# Changing a nanobody against an Xre-like antitoxin domain

The target is an antitoxin Xre-like helix-turn-helix domain-containing protein from Bacteroidota, possibly represented here by a single domain.

Target sequence: MKTINYRKPESTPLQVAAEPAVLYLTKHQAATFAIEDFNTLSEKLPFTQAEWAAILHISDRTLQRYLKEQKPFEGLYAEHLYQLENMAVLGIQVFGNEVNLIEWLRSEKVVLDETIGFSTLHSFWGVKLICNELGRIEYGVYI

Starting nanobody: DVQLQASGGGSVQAGGSLRLSCVASQNISSFSYVGWYRQVPGSQRERVALIADSIINYAGSVEGRFTISRDNAKNSIYLQMNNLKPEDSAVYYCRALGSGNYWGQGTQVTVSS

Backbone model:
Amino acid sequence: MKTINYRKPESTPLQVAAEPAVLYLTKHQAATFAIEDFNTLSEKLPFTQAEWAAILHISDRTLQRYLKEQKPFEGLYAEHLYQLENMAVLGIQVFGNEVNLIEWLRSEKVVLDETIGFSTLHSFWGVKLICNELGRIEYGVYI
Amino acid sequence: DVQLQASGGGSVQAGGSLRLSCVASQNISSFSYVGWYRQVPGSQRERVALIADSIINYAGSVEGRFTISRDNAKNSIYLQMNNLKPEDSAVYYCRALGSGNYWGQGTQVTVSS
């Protein structure tokens, strides 16, 4: 069975960076997540502002300032948001709409011997586990 | 180890109905997800219908025509298929997914014009 890769942060054609380490470093340092994209993501994942602040590990006040000043998210924040975006696209496909996806995200479930729930969204790795589970649900495997 | 036995397939004219059944050897309430998938020769298996707790979702091509249900007391999963079209012809597989991933043997549905 193939692992489903939904999205990576990208800014660079492969031809510019021949070695994986150089390509990886370039993408991470260039990655940003614009407020316009965050607003679009919030339409797909209609969490409260307090919930978004918790997911991003910033204060509600800090998030309000980013939104007001249209300050883009950078670095690891951007990477986390890209994974949430990938999760949202696949989750809506699996469950039909954002309401169903949110209901599922809030429920507790066991994935790879770990109990996952809403707090799982607070880490990049946690979002990746959720994406793997969504892929497992959506796509069949050969018997 | 879980065994799933699918039945209820057959031949029907376009516009007709069929009801598929899938009986599990173990309690299906322990599975997080149950569903029906279908496969046409030469194509990948596609999800037709899914139950995940209180969430039910259908492929767009069957929404409004097909209804998935489960009866935990009978360890059974059903697919009611109404207003069948020739493009619904396929082998239909039931699935129970949790920590393990289990498939039924398939049941052929053939819809003629």

The site on the target comprises Gln93, Val94, Phe95, Asn100, Glu103, Trp104, Glu133, Arg136, Ile137 and Glu138 in helices, Lys109 and Val110 in strands, and Gly96 and Gly140 in loops. It mixes hydrophobic side chains with charged and polar groups.

All structures and binding outcomes here come from computation, not measurement. Each mutant is made from, and compared with, the best design so far, called the template. Residues are numbered sequentially along each chain, not by an antibody scheme, and belong to the nanobody unless assigned to the target.

## 1. Leu50 to Arg

Changing Leu50 to Arg gives a much poorer predicted binder. In the template, this CDR2 leucine rests against target Phe95 and Ile137, whereas the mutant cannot be placed reliably on the target. A long, charged side chain probably suits this hydrophobic patch badly.

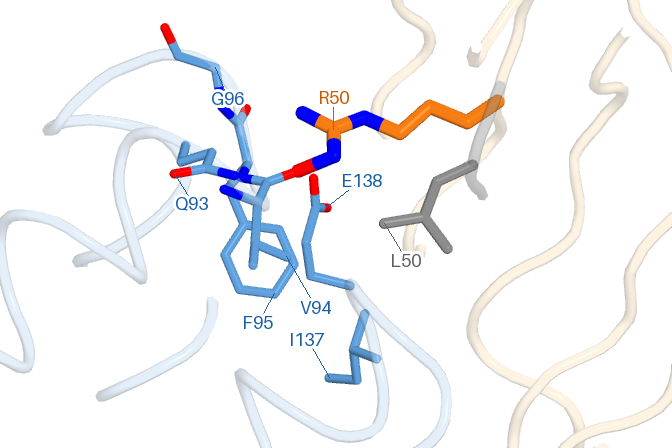
Leu50 to Arg near target Phe95 and Ile137, with the old side chain in gray, the new one in orange and target residues in blue. In every panel, a dashed line is a polar contact in that particular model; the text counts only contacts that most of the models share.

## 2. Asn101 to Val

With Asn101 changed to Val, predicted binding is essentially unchanged. The CDR3 asparagine only grazes target Val141, while valine settles against target Tyr142. Elsewhere, Arg47 gains a hydrogen bond to the backbone of target Val94, and Ile55 loses contact with target Glu103. These shifts may cancel, and the template stays.

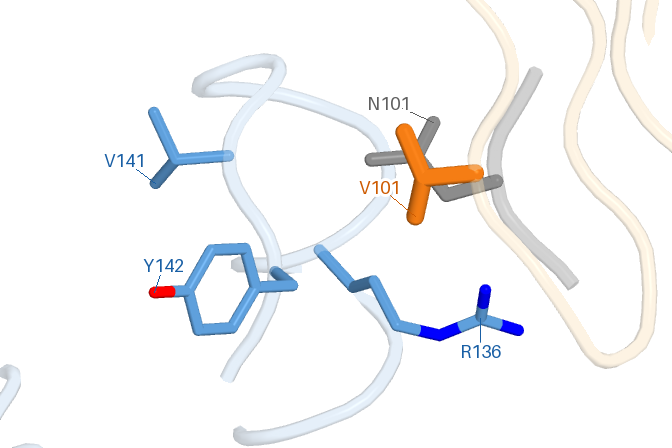
Asn101 to Val, shown with target Arg136, Val141 and Tyr142.

## 3. Ile28 to Val, Asp53 to Gly and Leu97 to Phe

When Ile28 becomes Val, Asp53 becomes Gly and Leu97 becomes Phe, the modelled interface improves. Positions 28 in CDR1 and 53 in CDR2 make no lasting target contact before or after. In CDR3, Leu97 lies against target Arg136 and Ile137, while phenylalanine keeps only Ile137, a reasonable partner for an aromatic ring.

Arg47 now leans on target Glu138, and Asn57 gains a hydrogen bond to the backbone of target Gln93. Arg95 loses its bond to the backbone of target Ile137, and Gly98 loses its bond to target Arg136. No single change can be credited, and all three pass into the new template.

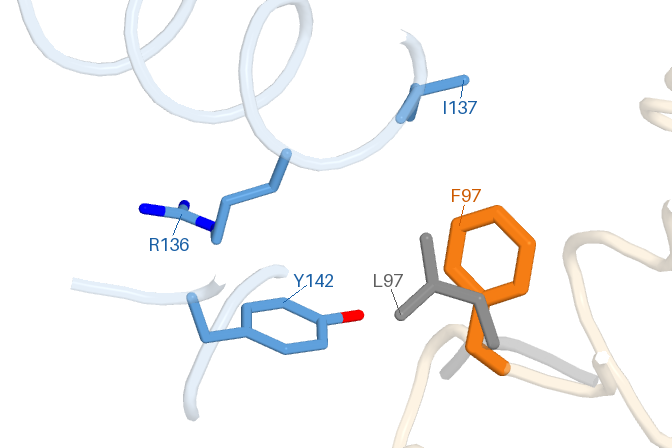
Leu97 to Phe beside target Arg136, Ile137 and Tyr142.

## 4. Gly98 to Arg

Replacing Gly98 with Arg brings a large predicted loss. This CDR3 glycine merely brushes target Val110, and the mutant has no dependable bound model, so contacts do not explain the result. The loop may need glycine's small size or backbone freedom.

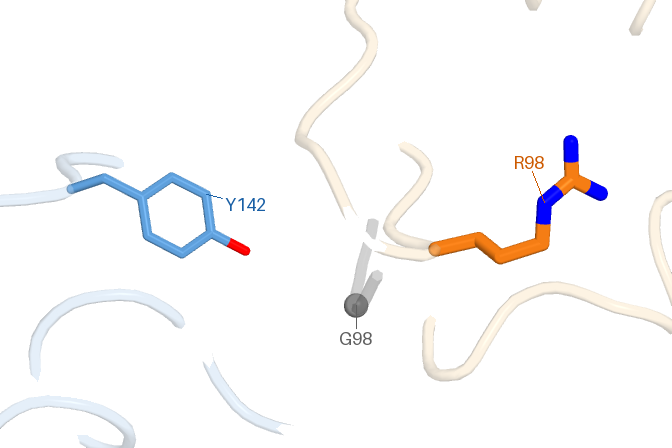
Gly98 to Arg near target Tyr142, with the mutant overlaid on the template's pose.

## 5. Leu50 to Thr

The Leu50 to Thr mutant underperforms badly in silico, and its position on the target is uncertain. Threonine is shorter and more polar than leucine, and probably cannot cover target Phe95 and Ile137 as well. Arginine's charge is therefore not the only way to upset this position in the models.

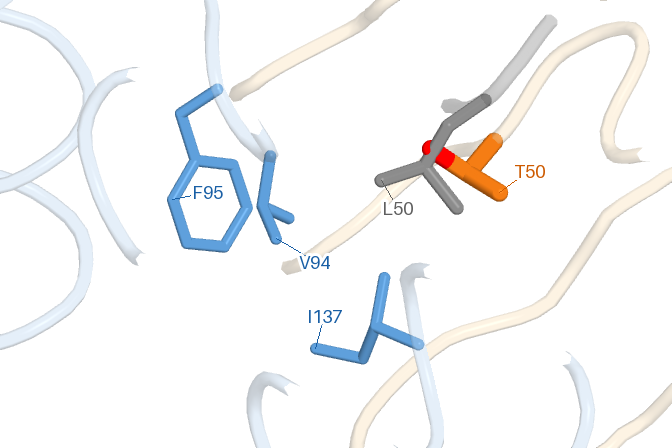
Leu50 to Thr, shown with target Val94, Phe95 and Ile137.

## 6. Leu50 to Ile, Ala52 to Thr and Ile55 to Thr

Combining Leu50 to Ile, Ala52 to Thr and Ile55 to Thr makes a far poorer predicted binder, with no trustworthy pose. In the template's CDR2, Leu50 meets target Phe95 and Ile137, Ala52 skims Phe95, and Ile55 nestles against target Phe95, Asn100, Glu103 and Trp104. Every change thus alters the surface facing target Phe95, but their effects cannot be separated here.

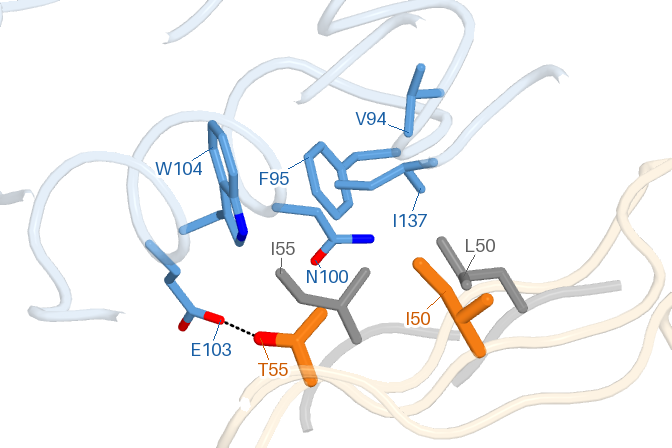
Ile55 to Thr and Leu50 to Ile around target Phe95, Asn100, Glu103, Trp104 and Ile137.

## 7. Arg95 to Tyr

On changing Arg95 to Tyr, the modelled interface deteriorates sharply. The CDR3 arginine donates a hydrogen bond to the backbone of target Arg136, while the mutant yields no convincing complex. A rigid ring may be unable to reach the backbone as arginine's flexible chain does.

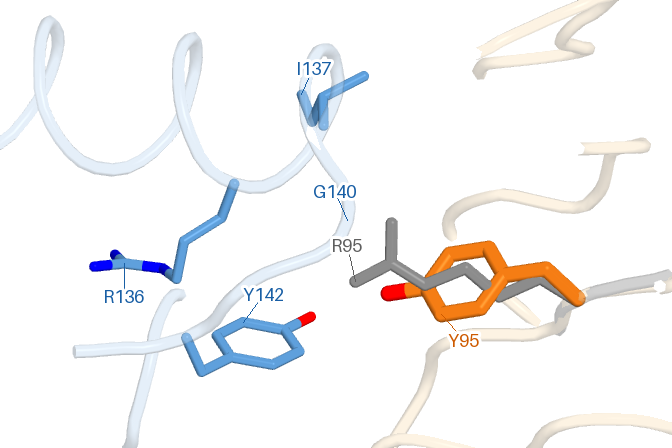
Arg95 to Tyr near target Arg136, Ile137 and Gly140, with the mutant superposed on the template's pose.

## 8. Tyr33 to Trp

Tyr33 to Trp causes a large predicted loss and leaves the binding mode unresolved. This CDR1 tyrosine hydrogen-bonds to target Trp104 and Glu133 while its ring contacts target Ile137. Tryptophan is also aromatic, but it is bulkier and lacks the hydroxyl, which can both donate and accept hydrogen bonds.

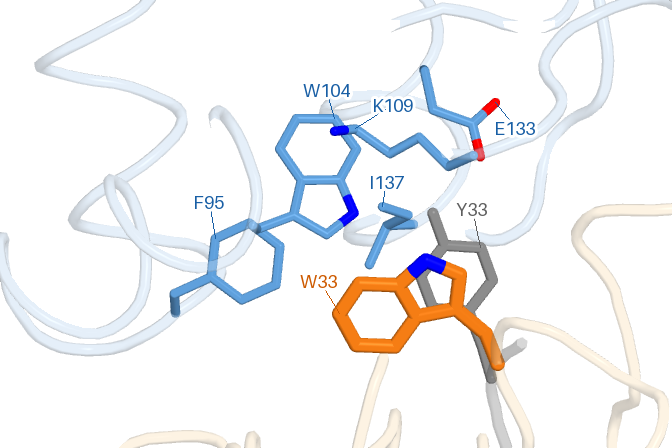
Tyr33 to Trp, shown with target Trp104, Glu133 and Ile137.

## 9. Asn57 to Arg

Changing Asn57 to Arg produces a much poorer predicted binder. The CDR2 asparagine hydrogen-bonds to the backbone of target Gln93 and Val94 and touches target Val94 and Phe95. Arginine still touches Phe95 but bonds to that residue's backbone instead.

Ser32 and Arg47 gain bonds to the backbone of target Val110 and Val94, respectively. However, Arg47, Leo50's neighbour on the binding face, no longer leans on target Glu138. Leu50 loses target Phe95, Ile55 loses target Glu103, and Arg95 approaches the like charge of target Arg136. The longer side chain seems to disturb the fit well beyond its own position.

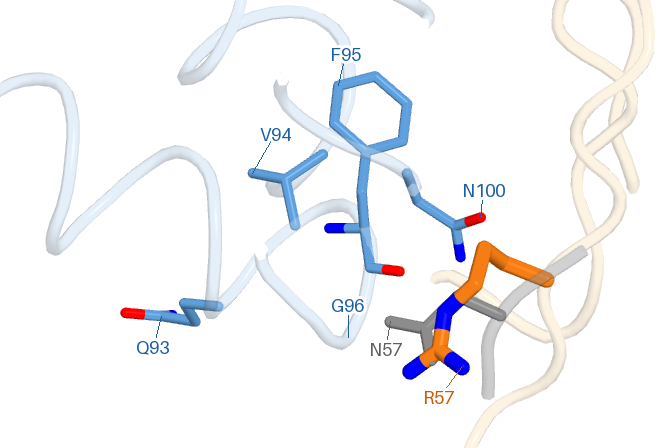
Asn57 to Arg beside target Gln93, Val94 and Phe95.

## 10. Tyr33 to Met, Ile55 to Tyr and Ile56 to Thr

The mutant carrying Tyr33 to Met, Ile55 to Tyr and Ile56 to Thr underperforms severely in silico and finds no reliable placement. Methionine cannot reproduce tyrosine's bonds to target Trp104 and Glu133, and a ring at 55 may crowd target Phe95 and its neighbours. Ile56, in CDR2, has only slight contact with target Asn100. Any of these changes could contribute.

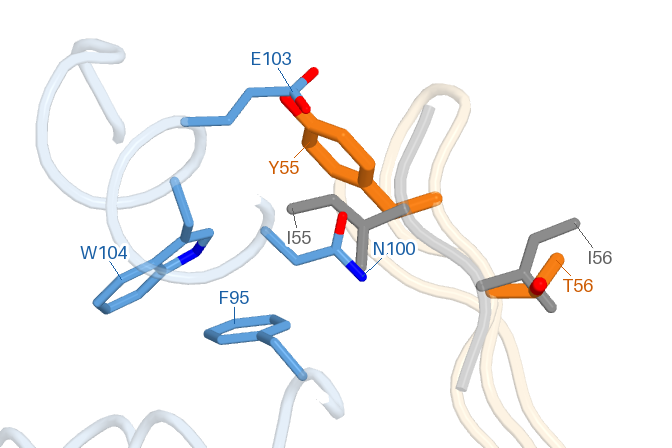
Ile55 to Tyr and Ile56 to Thr near target Phe95, Asn100, Glu103 and Trp104, overlaid on the template's pose.

## 11. Tyr33 to His, Ile55 to Pro and Asn101 to Gln

With Tyr33 changed to His, Ile55 to Pro and Asn101 to Gln, the predicted loss is large and the pose uncertain. Histidine may be too short to bridge target Trp104 and Glu133. Proline constrains the backbone and removes isoleucine's branched surface, while Asn101 only grazes target Tyr142 in this template. The first two changes are likelier causes, though neither is isolated.

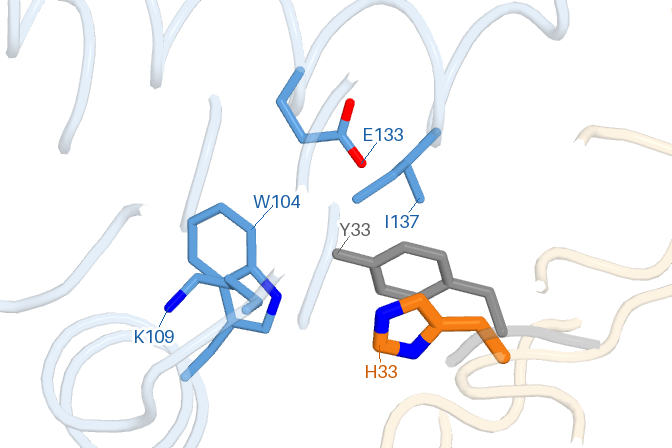
Tyr33 to His near target Trp104, Glu133 and Ile137, with the mutant placed on the template's pose.

## 12. Ile55 to Thr

Ile55 to Thr alone gives a far poorer predicted binder, without a credible bound model. Threonine keeps isoleucine's branching but offers less hydrophobic surface to target Phe95, Asn100, Glu103 and Trp104. This change could by itself account for the result of mutant 6, so that mutant says little about Ile50 or Thr52.

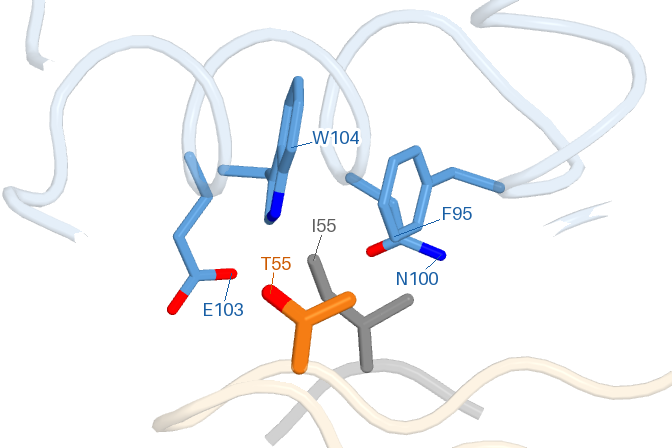
Ile55 to Thr among target Phe95, Asn100, Glu103 and Trp104.

## 13. Ile55 to Gln

When Ile55 becomes Gln, the modelled interface deteriorates greatly. Glutamine touches target Asn100 and hydrogen-bonds to its backbone and to target Glu103, but gives up isoleucine's contact with target Phe95 and Trp104.

Tyr33 gains packing with target Glu133, and Arg47 bonds to the backbone of target Val94. Meanwhile, Arg47 stops leaning on target Glu138, Leu50 loses target Phe95, and Asn57 loses its bond to target Gln93. The new polar contacts apparently cannot replace hydrophobic cover over Phe95.

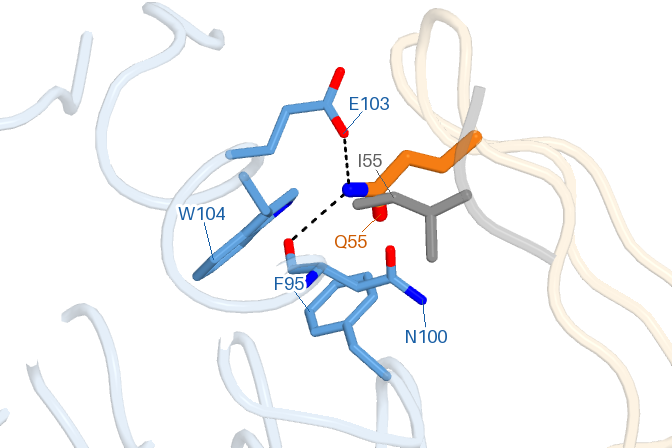
Ile55 to Gln, shown with target Phe95, Asn100, Glu103 and Trp104.

## 14. Asn101 to Asp

Changing Asn101 to Asp brings a predicted gain. Where asparagine only skims target Tyr142, the similarly sized aspartate forms a salt bridge with target Arg136. Gly98 also recovers its backbone hydrogen bond to that arginine. Arg95 now lies close to the same positive charge, a repulsion that aspartate may soften. Since valine made little difference in the earlier template, negative charge is the likely benefit. This mutant becomes the template.

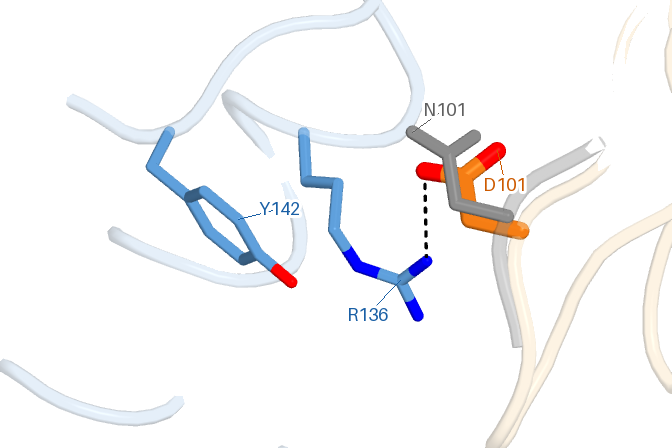
Asn101 to Asp beside target Arg136 and Tyr142.

## 15. Tyr33 to Phe

The Tyr33 to Phe mutant underperforms in silico. Its ring keeps contact with target Ile137 and adds target Phe95, but the hydrogen bonds to target Trp104 and Glu133 disappear. Because only the hydroxyl is removed, these bonds appear to be worth more than the added packing.

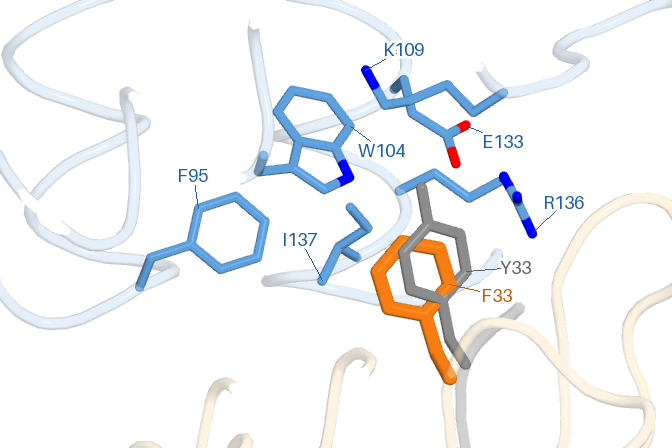
Tyr33 to Phe, shown with target Phe95, Trp104, Glu133 and Ile137.

## 16. Ser54 to Thr, Ile55 to Thr and Phe97 to Ile

Together, Ser54 to Thr, Ile55 to Thr and Phe97 to Ile give a large predicted loss and no secure pose. In this template, Ser54 in CDR2 hydrogen-bonds to target Glu103, Ile55 contacts target Phe95, Asn100 and Glu103, and Phe97 rests on target Ile137. Thr55 was already damaging alone in mutant 12, so the other changes cannot be judged.

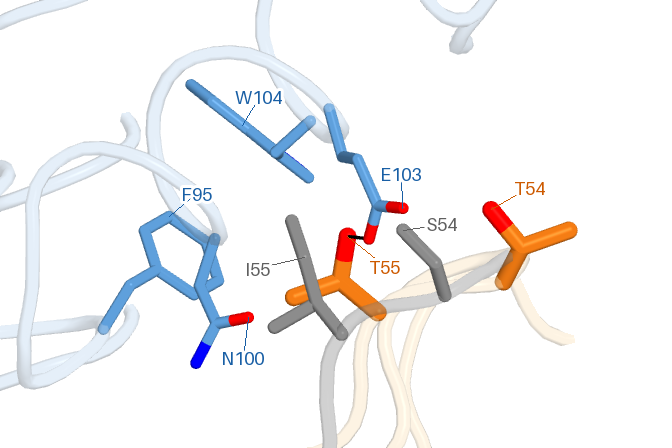
Ile55 to Thr and Ser54 to Thr near target Phe95, Asn100, Glu103 and Trp104.

## The resulting design

The best design overall is mutant 14, which carries Ile28 to Val, Asp53 to Gly, Leu97 to Phe and Asn101 to Asp. It is a far better predicted binder than the starting nanobody, and its interface is modelled with confidence.

Final sequence: DVQLQASGGGSVQAGGSLRLSCVASQNVSSFSYVGWYRQVPGSQRERVALIAGSIINYAGSVEGRFTISRDNAKNSIYLQMNNLKPEDSAVYYCRAFGSGDYWGQGTQVTVSS

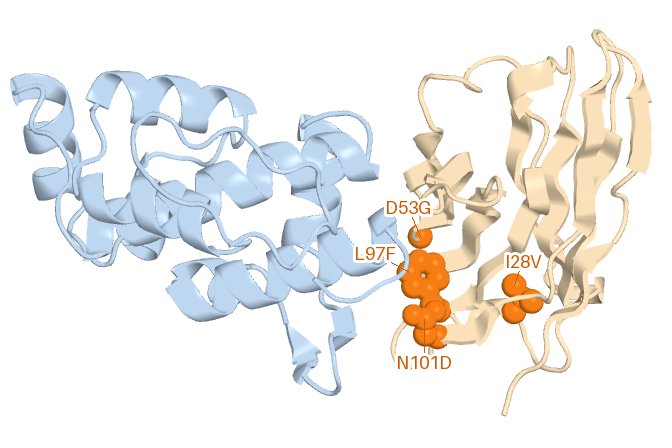
The whole final complex, with the target in pale blue, the nanobody in pale orange and side chains that differ from the start as orange spheres.

## What this target wants from a binder

The predictions favor well-fitted hydrophobic cover over target Phe95 and Ile137, supplied by Leu50, Ile55 and Phe97, although phenylalanine's own contribution is not isolated. Around this patch, they favor polar groups of the appropriate reach: Tyr33 for target Trp104 and Glu133, Asn57 for the backbone of target Gln93 and Val94, and Arg95 for the backbone of target Arg136. An acidic residue at 101 complements that arginine's charge.

Further modelled support comes from Ser54 bonding to target Glu103 and from framework residues, with Tyr37 bonding to the backbone of target Ile137, Arg47 pairing with target Glu138, and Trp103 lying against target Gly140. None of these is changed on its own.

The predictions argue against polar or charged replacements at 50 and 55, loss of the hydroxyl at 33, a tyrosine at 95, and arginine in place of the compact Asn57 or Gly98. They favor adding a complementary charge at the rim while preserving the central fit.